A methionine on a helix anchors this site on an HPr family phosphocarrier protein from Sphingomonadales, with more hydrophobic side chains around it and more polar strands nearby.

Target: MQARTISRSPQNFWGKRSEAGKRSAWGSNRLSKVSAQVLIVNKRGLHARASAKFVGTVAAMQGANVQVTKDRHSAAGGSILGLMMLGAAKGDEITISVEGSDAETQLAELVALIDTGFGED

The starting antibody Fv: VH: QVQLVQSGAEVKKPGSSVKVSCKASGYSFSDLMISWVRQAPGQGLEYLGIIVLPFDFRNYNEKFKGRVTITADKSTSTAYMELSSLRSEDTAVYYCARIDHDPETHDSSIDVWGQGTMVTVSS VL: DVVMTQSPLSLPVTLGQPASISCRSSQSVLINSEESALYWFQQRPGQSPRRLIYKASNRDSGVPDRFSGSGSGTDFTLKISRVEAEDVGVYYCMQSLYLPWTFGQGTKLEIK

Residues are numbered sequentially along each chain. Every structure and outcome here reflects a computed view of the interface, not an experiment.

## Variant 1

Heavy-chain F55 in CDR-H2 rests on target M84 and M85, while light-chain L97 in CDR-L3 grazes target A76, G78 and S79. What do F55->R and L97->W do?

Result: Computed binding goes down sharply, and no reliable pose emerges. Charge against the methionines or crowding by tryptophan could be responsible.

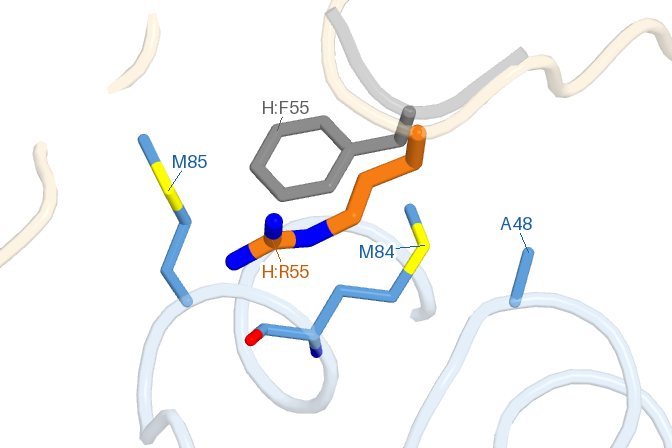
Heavy-chain F55->R overlaid on the earlier pose, with the old side chain gray, the new one orange, and target A48, M84 and M85 blue. These views use one predicted model apiece and draw its polar contacts as dashes; only those that persist from model to model count as bonds in the text.

## Variant 2

Heavy-chain F57 in CDR-H2 lies against target I80 and M84, and the backbone of light-chain I31 in CDR-L1 hydrogen-bonds to target Q67. How do F57->H and I31->Q fare?

Result: The predicted effect is negative. The antibody sits differently, with histidine against target I80 and L81 and glutamine bonded to the backbone of target M85. Either polar replacement may unsettle the original fit.

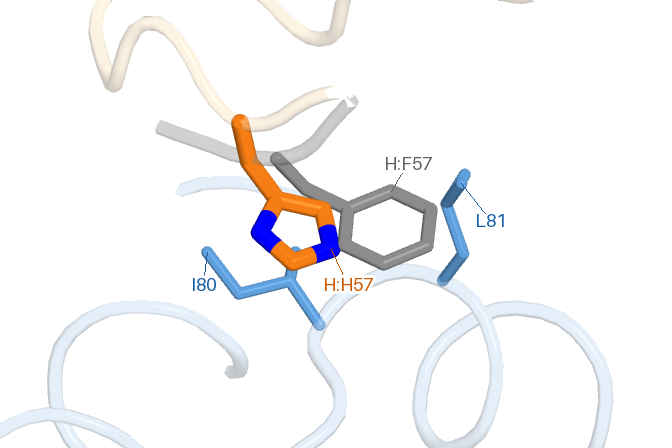
Heavy-chain F57->H by target I80 and L81, with the old binder overlaid on the new pose.

## Variant 3

Heavy-chain F57 covers target I80 and M84, and heavy-chain H106 in CDR-H3 meets target G82 and M85. What follows from F57->Y and H106->Q?

Result: This is expected to be a stronger binder and becomes the running best. Tyrosine keeps the old contacts and adds target A48 and L81. Glutamine lies against target S74, A75 and L86, hydrogen-bonding to the L86 backbone, and the heavy-chain P103 backbone bonds to target H73. Wider hydrophobic coverage and the new bonds may both help.

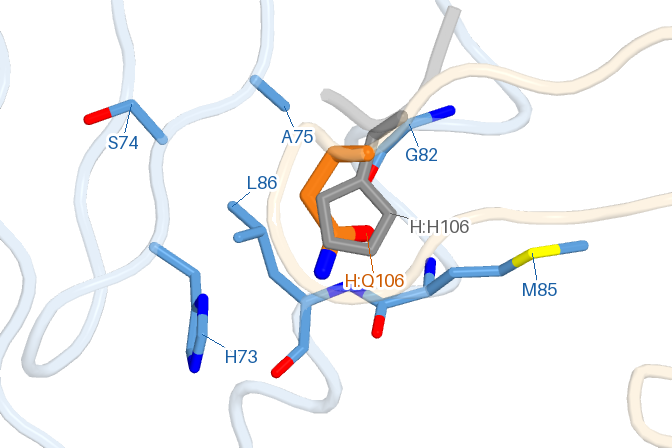
Heavy-chain H106->Q with target S74, A75, G82, M85 and L86.

## Variant 4

Heavy-chain Q106 now spans target S74, A75 and L86, while light-chain Y98 in CDR-L3 covers G78 in a target loop. What about Q106->Y with Y98->V?

Result: The pair is computed to be unfavorable. Tyrosine only skims target S74 and G82, valine hardly reaches target G78, and light-chain I31 loses its bond to target Q67. A rigid ring probably cannot reproduce glutamine's hydrogen bond.

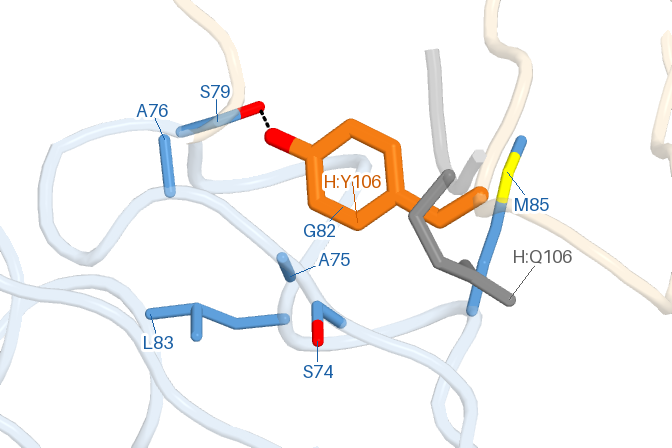
Heavy-chain Q106->Y with target S74, A75, G82 and M85.

## Variant 5

Heavy-chain F55 still sits on target M84 and M85. What does F55->L do alone?

Result: Computed binding goes up, and the edit is kept. Leucine holds both methionines, and light-chain L99 regains contact with target I80, though heavy-chain P103 loses its bond to target H73. This spot seems to need hydrophobicity without needing a ring.

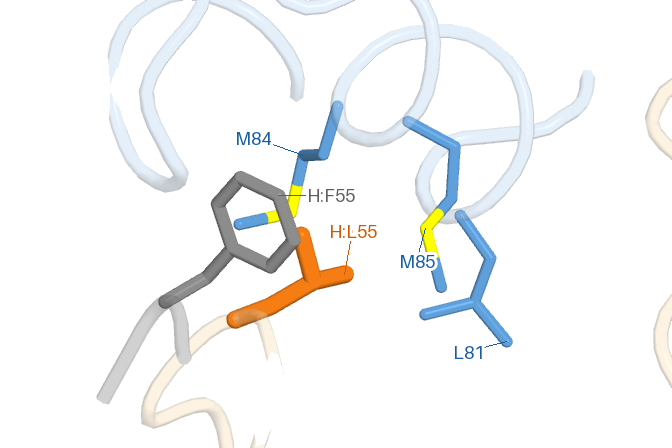
Heavy-chain F55->L with target L81, M84 and M85.

## Variant 6

Heavy-chain H101 in CDR-H3 leans on target M85, and light-chain Y98 on target G78. Where do H101->Q and Y98->K lead?

Result: The predicted effect is positive, and both edits join the running best. Glutamine stays on target M85, while lysine just brushes target G78. Heavy-chain E104 gains a backbone-to-backbone hydrogen bond with target S74, as heavy-chain Q106 draws away from that serine. CDR-H3 may sit better along the strand, but neither edit can be credited alone.

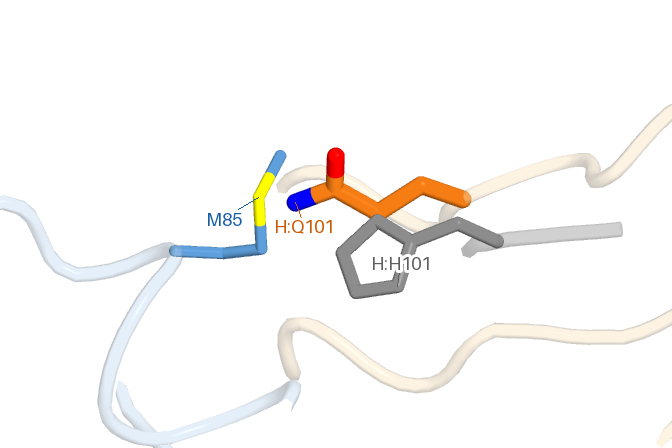
Heavy-chain H101->Q beside target M85.

## Variant 7

Heavy-chain I50 in CDR-H2 scarcely reaches target L81, and light-chain N32 in CDR-L1 grazes target Q67. What happens with I50->Y and N32->E?

Result: A much weaker binder is expected, with no trustworthy pose. Both replacements are larger and may not fit, though the sparse contacts leave the cause open.

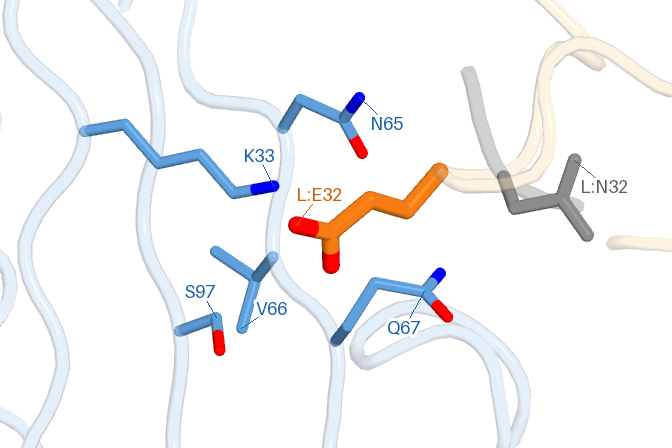
Light-chain N32->E overlaid on the earlier pose, near target K33, N65 and Q67.

## Variant 8

Heavy-chain T105 in CDR-H3 skims target S74, A75 and A76, and light-chain W101 in CDR-L3 brushes target L81. How do T105->Q and W101->M compare?

Result: They are computed to be highly unfavorable, and the antibody cannot be placed with confidence. The original residues may support the loops' shapes despite touching little.

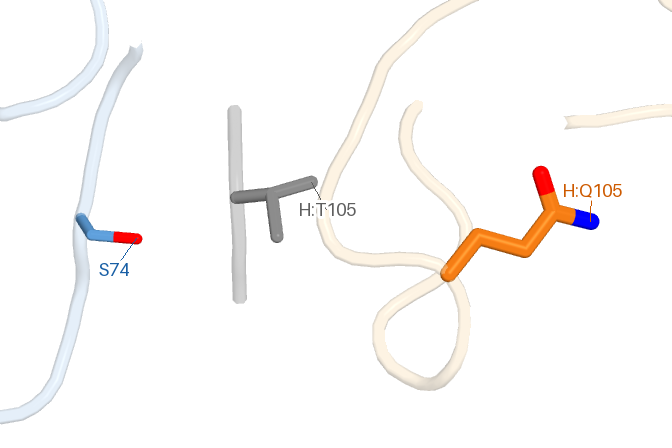
Heavy-chain T105->Q overlaid on the earlier pose, beside target S74.

## Variant 9

Heavy-chain Q106 nestles among target A75, G82, M85 and L86. What is the effect of Q106->A?

Result: Computed binding goes down. Alanine keeps target A75 and G82 but loses M85 and L86, suggesting that glutamine's reach matters.

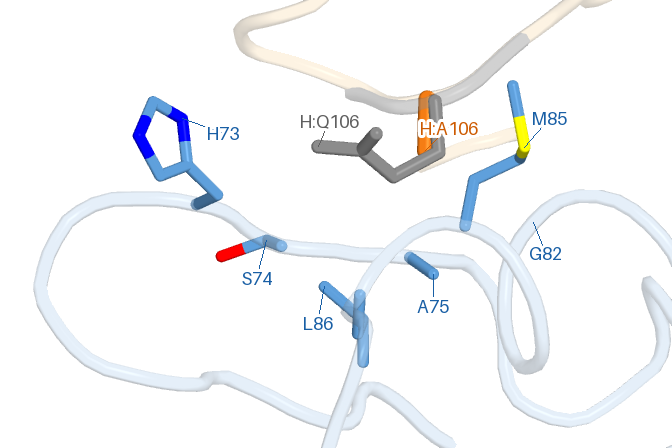
Heavy-chain Q106->A with target A75, G82, M85 and L86.

## Variant 10

Heavy-chain Y57 presses on target A48 and M84, and heavy-chain Q101 on target M85. What do Y57->L and Q101->L bring?

Result: The predicted effect is strongly negative, and the pose is uncertain. Leucine may lack the broad face that lets tyrosine bridge its partners, although the other edit could contribute.

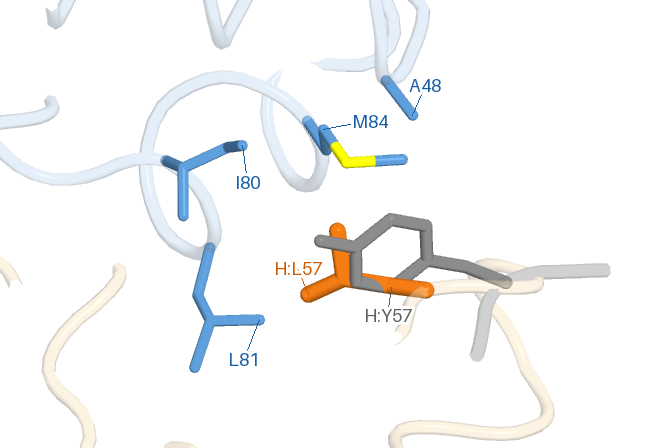
Heavy-chain Y57->L with target A48, I80, L81 and M84.

## Variant 11

Heavy-chain E104 pairs its backbone with that of target S74, and heavy-chain T105 lightly touches the same strand. What comes of E104->D and T105->D?

Result: This is expected to be a far weaker binder. The backbone bond disappears, leaving the aspartates in faint contact with target H73 and S74. Heavy-chain Q106 also loses target G82, and light-chain I31 its bond to target Q67. Adjacent short acidic side chains may reshape the loop.

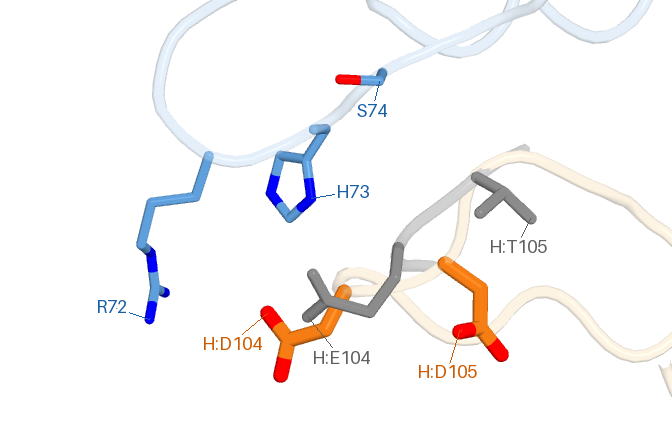
Heavy-chain E104->D and T105->D with target R72, H73 and S74.

## Variant 12

Light-chain L97 makes only glancing contact with target A76, G78 and S79. How does L97->N fare?

Result: Computed binding goes down steeply. Asparagine grazes the same residues, so contacts do not explain the drop. Leucine may provide hydrophobic support for its own loop.

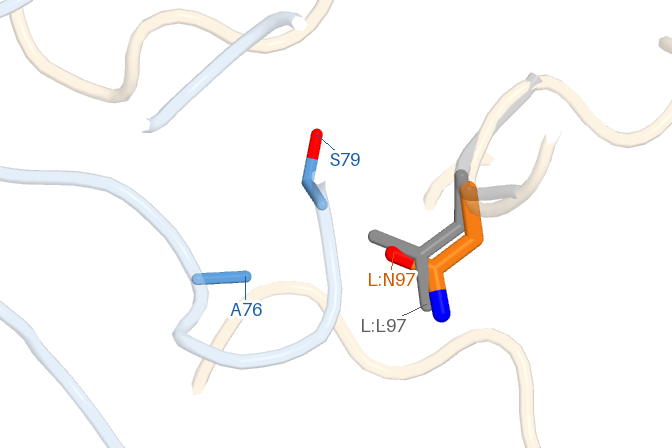
Light-chain L97->N near target A76 and S79.

## Variant 13

Light-chain N32 brushes target Q67, and light-chain L99 in CDR-L3 now only skims target I80. What do N32->S and L99->I change?

Result: The combination is computed to be very unfavorable. Serine remains marginal at target Q67, while isoleucine settles against target L81. These contacts offer no clear explanation.

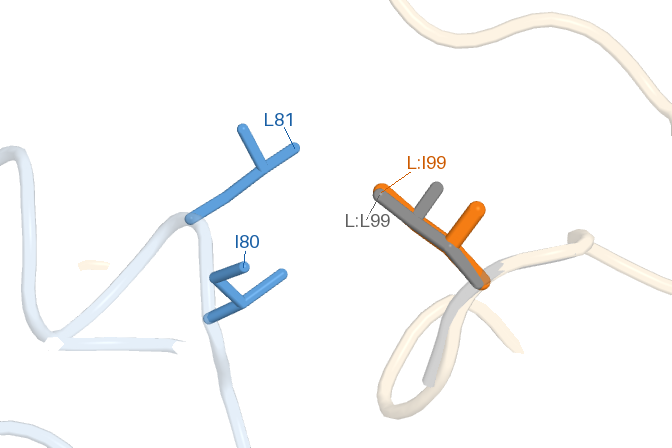
Light-chain L99->I with target I80 and L81.

## Variant 14

Heavy-chain Y57 bridges target A48 and M84, while heavy-chain Q101 meets target M85. What if Y57->M accompanies Q101->L?

Result: The predicted effect is large and negative, with no dependable pose. A flexible side chain may be a poor substitute for the ring, but Q101->L again clouds the comparison.

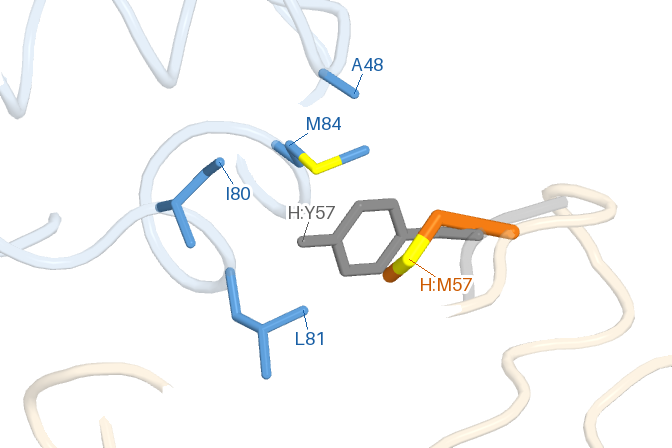
Heavy-chain Y57->M overlaid on the earlier pose, with target A48, I80, L81 and M84.

## Variant 15

Heavy-chain Q101 touches target M85, and heavy-chain E104 shares a backbone bond with target S74. How do Q101->L and E104->Q turn out?

Result: A weaker binder is expected. Yet leucine keeps target M85, and glutamine retains the backbone pairing and bonds further to target S74. The contacts do not account for the loss, though removing a negative charge near target R72 might.

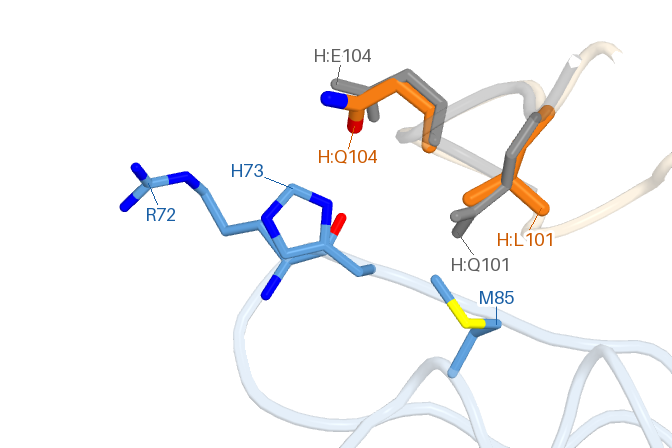
Heavy-chain E104->Q and Q101->L with target R72, H73 and M85.

## Variant 16

Heavy-chain P103 in CDR-H3 just reaches target H73. What does P103->A do?

Result: The edit is computed to be unfavorable, even though alanine's backbone hydrogen-bonds to target H73. Proline's stiffening of the loop may be worth more than that bond.

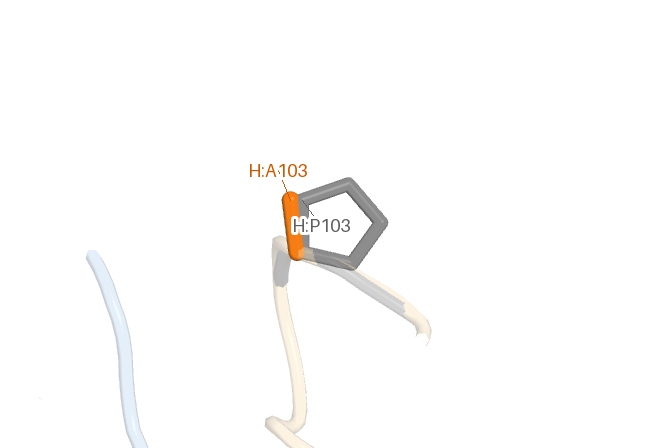
Heavy-chain P103->A, with no target residue near enough to draw.

## Variant 17

Heavy-chain E104 bonds to the backbone of target S74, and heavy-chain Q106 contacts target A75, G82, M85 and L86. What follows from E104->T and Q106->S?

Result: Computed binding goes down greatly. Threonine keeps the backbone bond, and serine also hydrogen-bonds to target S74, but retains only G82 among glutamine's partners. The added bonds apparently cannot offset lost packing or lost charge.

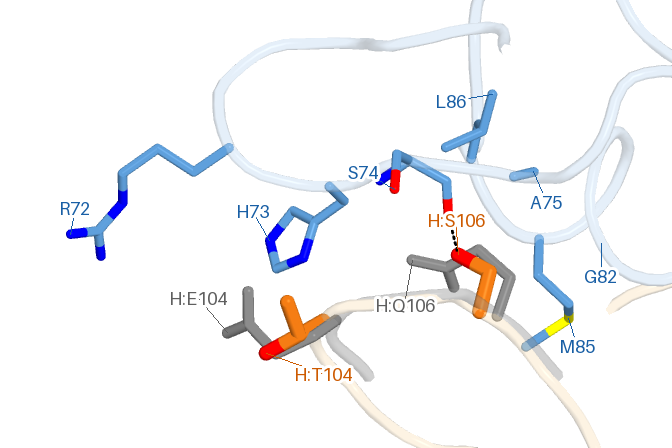
Heavy-chain Q106->S and E104->T with target R72, S74, G82, M85 and L86.

## The best design and its lessons

Variant 6 is the overall best, carrying heavy-chain F55->L, F57->Y, H101->Q and H106->Q with light-chain Y98->K. Its interface is confidently modelled, and it is expected to be a much stronger binder than the start.

Its sequence: VH: QVQLVQSGAEVKKPGSSVKVSCKASGYSFSDLMISWVRQAPGQGLEYLGIIVLPLDYRNYNEKFKGRVTITADKSTSTAYMELSSLRSEDTAVYYCARIDQDPETQDSSIDVWGQGTMVTVSS VL: DVVMTQSPLSLPVTLGQPASISCRSSQSVLINSEESALYWFQQRPGQSPRRLIYKASNRDSGVPDRFSGSGSGTDFTLKISRVEAEDVGVYYCMQSLKLPWTFGQGTKLEIK

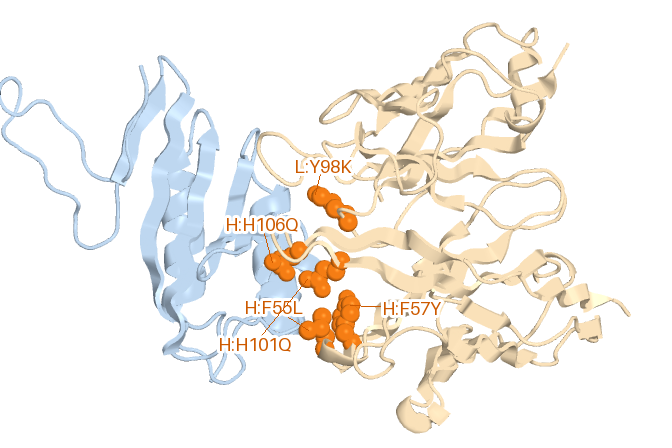
The whole final complex, with the target pale blue, the binder pale orange and side chains that differ from the start as orange spheres.

The predictions favor covering the target's helical patch at M84 and M85 with a compact hydrophobic side chain at heavy-chain 55, tyrosine's ring at heavy-chain 57, and long, neutral glutamines at heavy-chain 101 and 106. Of these, only L55 and Q106 are supported by edits made alone. Beside the patch, they favor backbone hydrogen bonds from heavy-chain E104 to target S74 and from light-chain I31 to target Q67, with heavy-chain P103 and light-chain L97 retained, perhaps for loop shape.

They argue against a short side chain at heavy-chain 106. Less certainly, since these edits come in pairs, they disfavor tyrosine there, arginine at heavy-chain 55, a ringless residue at heavy-chain 57, leucine at heavy-chain 101, and replacing heavy-chain E104 or T105. Avoid assuming that a residue with little target contact is free to change.